# Swapping residues on an antibody against a BrnT family toxin

Our starting design is an antibody Fv, a pair of heavy-chain and light-chain variable domains, set against a BrnT family toxin from Pseudomonadota.

The target: MEFEWDENKRLKTLRERKIDFVDMIDLWDDPRRQEVRDLRNNYGEPRFQTIGQSKFNIYFVVYTERVYEDGAEVIRIISARRANKKEREMYENRTFSARIVS

The starting design: VH: EVQLVESGPALVKPTQTLTLTCSFSGFDEDDFWIVLSWIRQPPGKALEWLALIDDNIGDIYITYSSSLKTRLTISKDTSKSQVVLTMTNMDPVDTATYYCARGLVDLLQGSVAFGLWGRGTLVTVSS VL: QPVLTQPPSASGTPGQRVTISCSGSSSNIGSGSISWYQQVPGTAPKLLIYGNSNRPSGVPDRFSGSKSATSASLAISGLQSEDEADYYCAAWSSSGSDPTVFGGGTKLTVL

Every structure and effect on binding here is a computed prediction, and none has been measured. Numbering runs sequentially along each chain.

The third heavy-chain loop, CDR-H3, lies along the target's tail: its Val105 pairs backbones with target Val101, and its Leu107 nestles among target Val36, Arg40, Gln49 and Arg99. In CDR-H2, Asp54 and Asp59 form salt bridges with target Arg40 and Arg47. Light-chain Trp92 and Ser94 meet target Arg40 and Asn41.

1. How does a variant with heavy-chain D31R, V105I and L107Q and light-chain S94N compare with the starting design? It is predicted to fall far short. No reliable pose emerges. Making the well-packed heavy-chain Leu107 polar may be costly, but this round cannot separate the swaps.

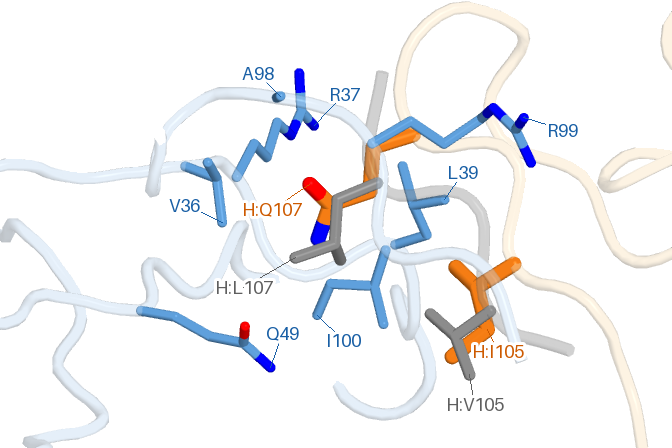
Heavy-chain L107Q and V105I near target Val36, Gln49 and Arg99, with old side chains gray, new ones orange and target residues blue. These views use one predicted model apiece and draw its polar contacts as dashes; only those that persist from model to model count as bonds in the text.

2. Before we order heavy-chain D30Y, F32I, I57V and G110T, do they hurt binding? Yes, predicted binding suffers. Heavy-chain Tyr30 rests against target Arg82 and Asn84 but gives up the aspartate's salt bridge to Arg88. Heavy-chain Val57 gains packing while losing a backbone hydrogen bond to target Arg17. Perhaps the new packing cannot repay the lost polar contacts.

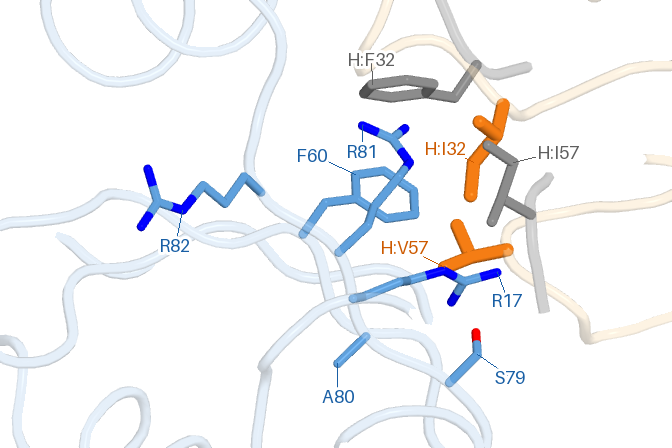
Heavy-chain I57V and F32I with target Arg17, Phe60 and Arg81.

3. Would you say heavy-chain W33Q, N56F and G110Y with light-chain S94N hurt or help? They hurt badly in the prediction, leaving no trustworthy pose. Heavy-chain Trp33 loses the ring that lay against target Gln49, Arg99 and Val101, and phenylalanine cannot supply heavy-chain Asn56's hydrogen bond to target Arg81. Either could contribute.

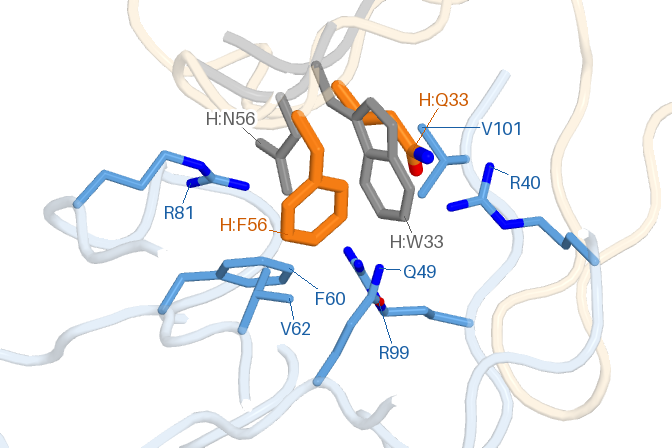
Heavy-chain W33Q and N56F, laid onto the earlier pose, with target Gln49, Arg81 and Arg99.

4. Is binding worse or better with heavy-chain D31G, L107G and G110E and light-chain S94M? Much worse, as modelled. The complex is too uncertain to inspect, though glycine at heavy-chain 107 would presumably empty the space leucine fills beside target Val36.

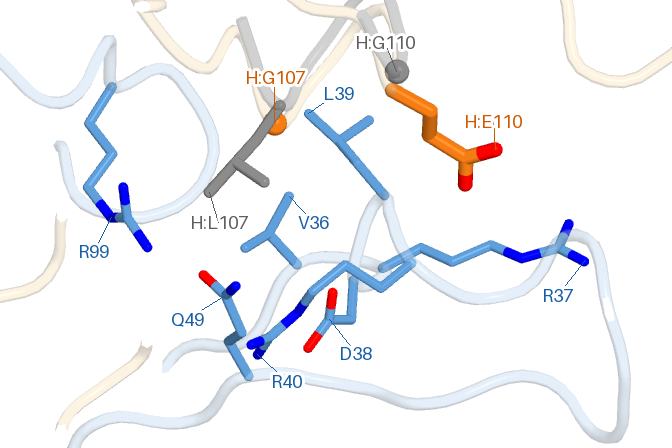
Heavy-chain L107G and G110E with target Val36, Leu39 and Arg40.

5. Does heavy-chain D59I compromise binding relative to the running best? Yes, predicted binding drops severely, with no dependable pose. Isoleucine cannot replace this CDR-H2 aspartate's salt bridge to target Arg47. Since the swap stands alone, that charge pair probably matters.

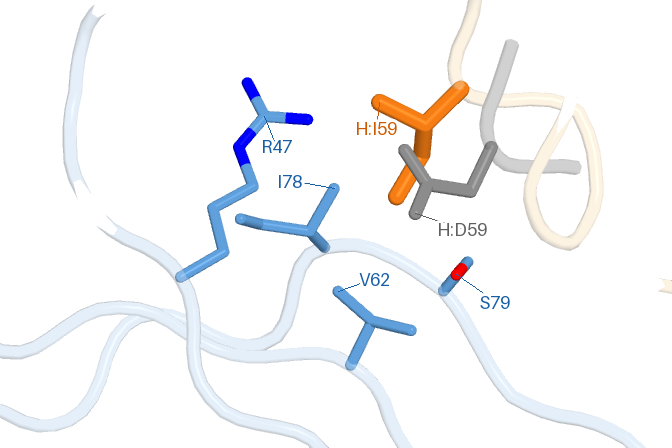
Heavy-chain D59I with target Arg47, Val62 and Ile78.

6. Does the heavy-chain G110M variant lose affinity? Yes, a large loss is predicted, and its placement is uncertain. This CDR-H3 glycine only grazes target Leu39 and Arg40, so room may be scarce. That would fit the earlier rounds, where a pose survives with threonine here but not with tyrosine or glutamate.

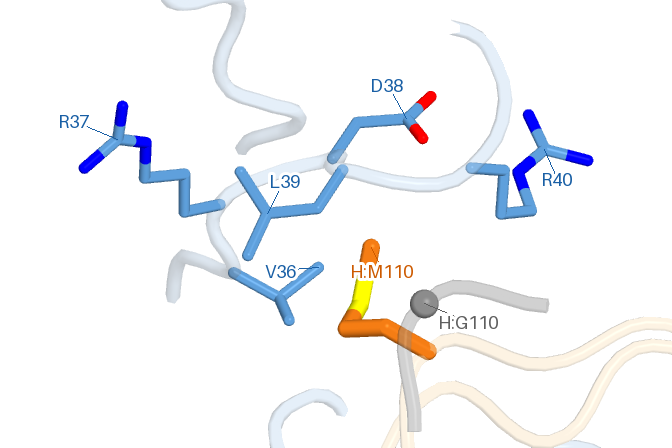
Heavy-chain G110M with target Asp38, Leu39 and Arg40.

7. How does heavy-chain L108E compare with the running best? It is predicted to outperform it, and we carry it forward. Leucine leans on target Ala98, whereas glutamate merely brushes Val36, Arg37, Leu39 and Ser97. Nearby, heavy-chain Leu107 exchanges packing on target Arg99 for Asp38, and heavy-chain Val112 reaches target Arg40. An acid may suit these arginine-rich surroundings, although it forms no salt bridge.

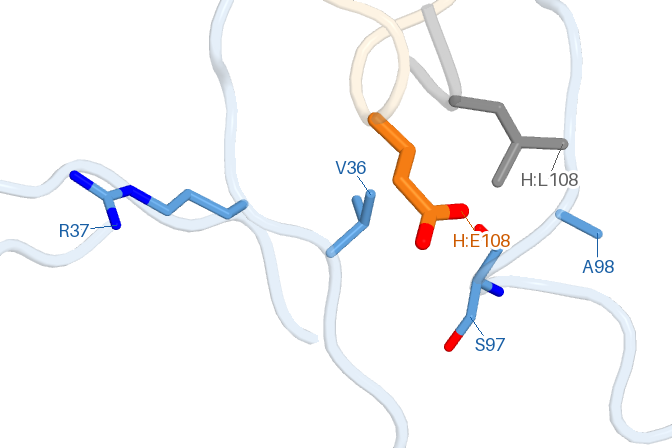
Heavy-chain L108E with target Arg37, Ser97 and Ala98.

8. Before heavy-chain N56M goes on the order sheet, does it hurt? Yes, computed binding suffers greatly. In CDR-H2, asparagine touches target Phe60 and hydrogen-bonds to Arg81, while methionine only skims Arg40, Gln49 and Arg81. The longer, nonpolar side chain apparently replaces neither interaction.

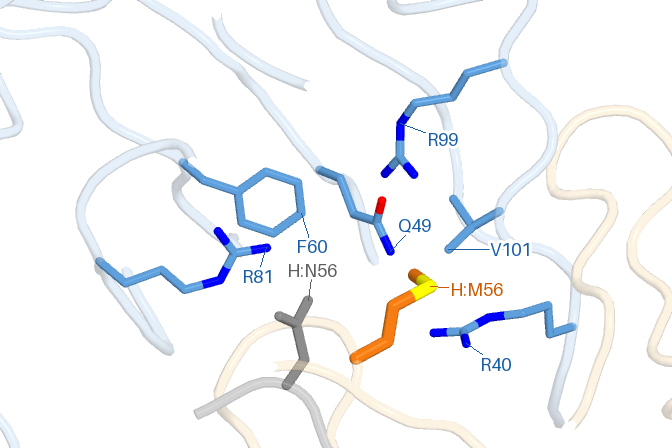
Heavy-chain N56M with target Arg40, Phe60 and Arg81.

9. Does heavy-chain N56I hurt or help? It is predicted to hurt, though less than methionine. Isoleucine keeps the contact with target Phe60 but loses the hydrogen bond to Arg81. The retained packing may explain the milder penalty in this setting.

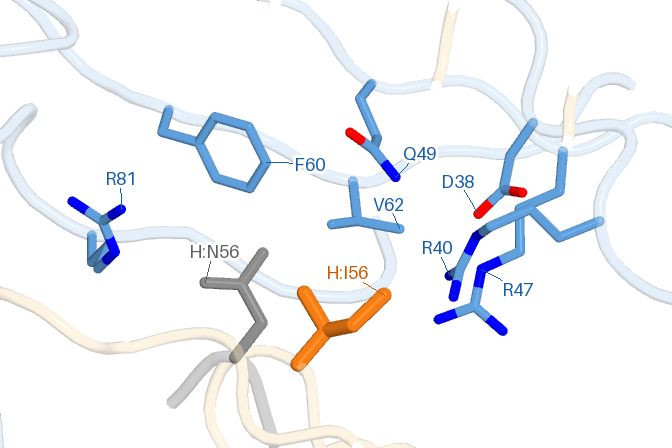
Heavy-chain N56I with target Phe60, Val62 and Arg81.

10. Is binding worse or better with heavy-chain D28Q, W33M and V105E and light-chain W92D? Far worse, by prediction, and no convincing arrangement appears. One suspect among several is the charge at heavy-chain 105, where valine fits against target Arg40 and Val101.

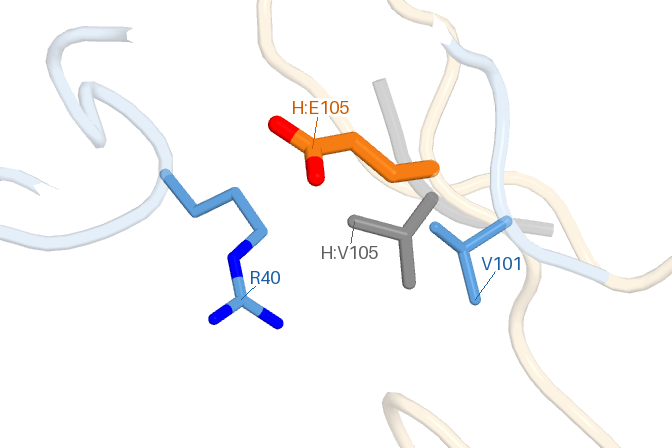
Heavy-chain V105E, laid onto the earlier pose, with target Arg40 and Val101.

11. Do heavy-chain G58L, V105L, L107S and E108Q compromise binding? Yes, heavily, according to the prediction. There is no firm pose to read, but a small, polar serine seems unlikely to reproduce heavy-chain Leu107's packing against target Val36, Asp38, Arg40 and Gln49.

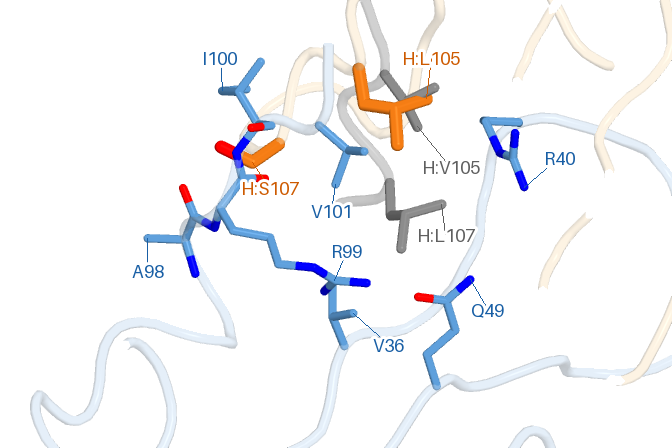
Heavy-chain L107S and V105L, laid onto the earlier pose, with target Val36, Gln49 and Val101.

12. Do we lose affinity with heavy-chain W33E and D106W and light-chain S33T and W92Y? No, predicted affinity rises, and all these swaps join the running best. In CDR-H1, Glu33 keeps tryptophan's contact with target Val101 and adds salt bridges to Arg40 and Arg99 and a hydrogen bond to Gln49, despite lying near target Glu87. Heavy-chain Trp106 still meets target Ile100, light-chain Tyr92 keeps the hydrogen bond to target Arg40's backbone, and light-chain Thr33 makes no lasting contact. Charge pairing is a plausible cause, but it is not isolated.

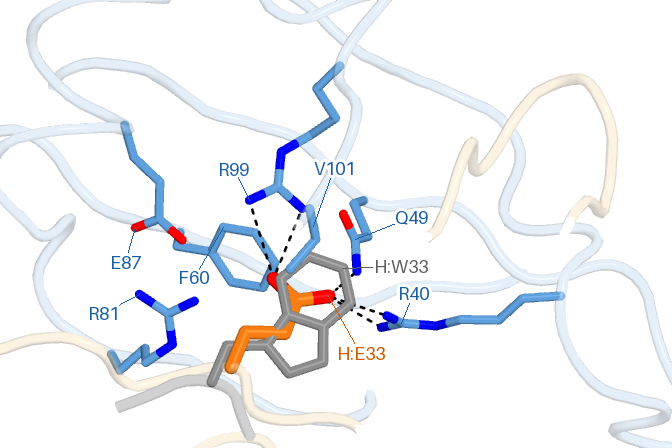
Heavy-chain W33E with target Arg40, Gln49, Glu87 and Arg99.

13. How does heavy-chain D54Q measure up to the running best? Its expected affinity falls short. Glutamine hydrogen-bonds to target Arg40 and Asn41, but the aspartate's salt bridge to Arg40 is gone. This suggests that the position needs the charge as well as the polarity.

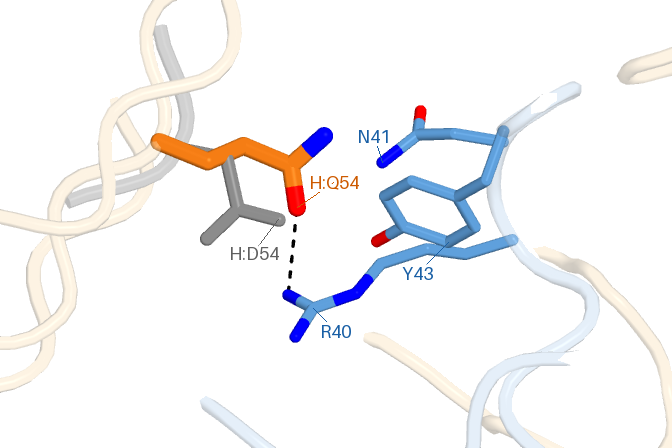
Heavy-chain D54Q with target Arg40, Asn41 and Tyr43.

14. If we order heavy-chain G103E, will binding suffer? Yes, a steep decline is predicted, without a credible pose. Glycine's faint contacts with target Val101 and Ser102 do not explain this. Possibly CDR-H3 needs glycine here to take its shape.

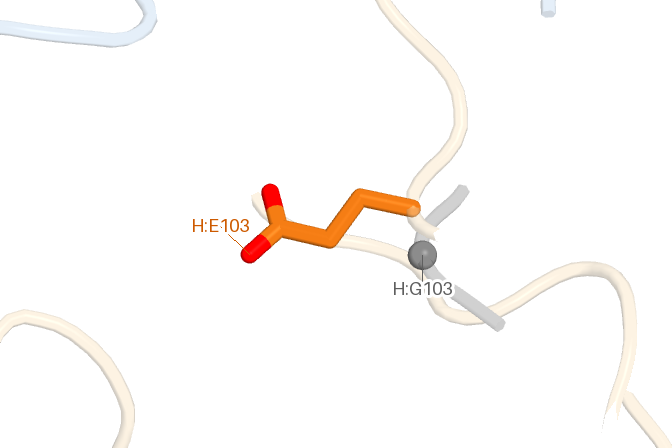
Heavy-chain G103E, with no target residue close enough to draw.

15. Would you say heavy-chain N56I, G58D and G115D with light-chain P56L hurt or help? They help in the prediction, and all are kept. Where glycine had no stable contact, heavy-chain Asp58 forms salt bridges with target Lys12 and Arg17, although Glu16 sits close on that helix. Heavy-chain Ile56 trades the hydrogen bond to target Arg81 for packing on Arg40. Heavy-chain Asp115 just reaches target Ser102, and light-chain Leu56 has no regular partner. Since N56I alone was unfavorable earlier, its companions or its changed surroundings may compensate.

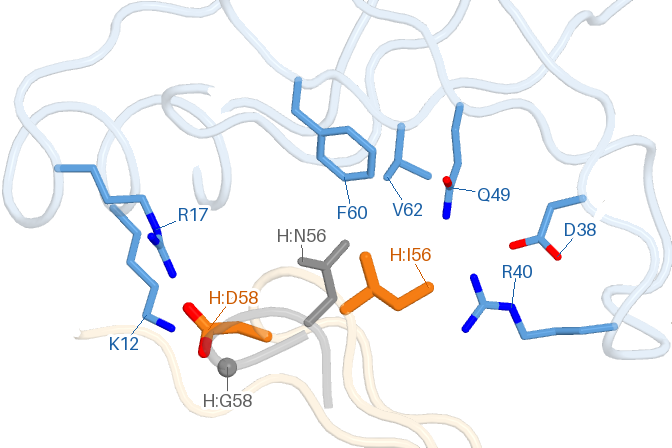
Heavy-chain N56I and G58D with target Lys12, Arg17 and Arg40.

16. Is binding worse or better with heavy-chain V105I? Worse, as computed. Isoleucine keeps both the packing on target Arg40 and the backbone pairing with Val101, so the contacts leave the decline unexplained.

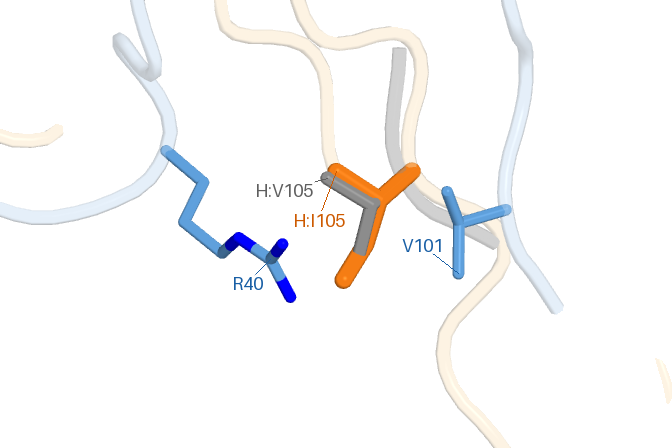
Heavy-chain V105I with target Arg40 and Val101.

17. Do heavy-chain E33D, L104I and L107M and light-chain Y92W compromise binding? Yes, predicted binding falls sharply. Heavy-chain Glu33 by now pairs with target Arg81, and aspartate does likewise, while heavy-chain Ile104 keeps leucine's contacts. However, heavy-chain Met107 loses the backbone pairing with target Leu39, and light-chain Trp92 loses the hydrogen bond to target Arg40. Conservative swaps may together disturb a close fit.

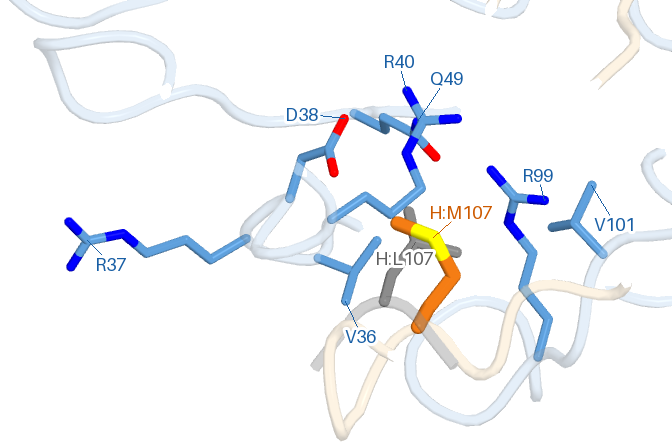
Heavy-chain L107M with target Val36, Arg40, Gln49 and Arg99.

The best design overall comes from round 15 and is predicted to bind far better than the start. It carries heavy-chain W33E, N56I, G58D, D106W, L108E and G115D, with light-chain S33T, P56L and W92Y.

Its sequence: VH: EVQLVESGPALVKPTQTLTLTCSFSGFDEDDFEIVLSWIRQPPGKALEWLALIDDIIDDIYITYSSSLKTRLTISKDTSKSQVVLTMTNMDPVDTATYYCARGLVWLEQGSVAFDLWGRGTLVTVSS VL: QPVLTQPPSASGTPGQRVTISCSGSSSNIGSGTISWYQQVPGTAPKLLIYGNSNRLSGVPDRFSGSKSATSASLAISGLQSEDEADYYCAAYSSSGSDPTVFGGGTKLTVL

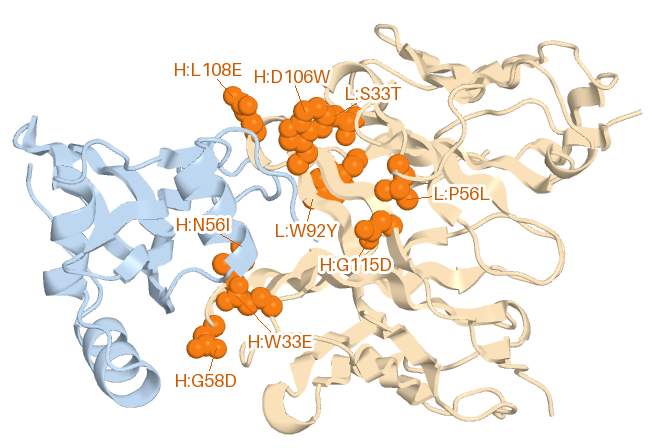
The final complex, with the target pale blue, the binder pale orange and side chains that differ from the start as orange spheres.

What does this target want from a binder? The predictions favor acids facing its basic residues: heavy-chain Glu33 at target Arg81, and heavy-chain aspartates 54, 58 and 59 at target Arg40, the Lys12 and Arg17 pair, and Arg47, respectively. Single swaps support heavy-chain Asp54, Asp59 and the loosely contacting Glu108, while the other new acids arrive only in groups.

They also favor a closely fitted, nonpolar stretch of CDR-H3, with Val105 and Leu107 pairing backbones with the target's tail, and a light-chain aromatic at 92 that hydrogen-bonds to target Arg40. On the heavy chain, they argue against neutralizing Asp54 or Asp59, enlarging Val105, or putting long side chains at Gly103 or Gly110. Replacing heavy-chain Leu107 also looks risky, though that evidence comes entirely from combined swaps.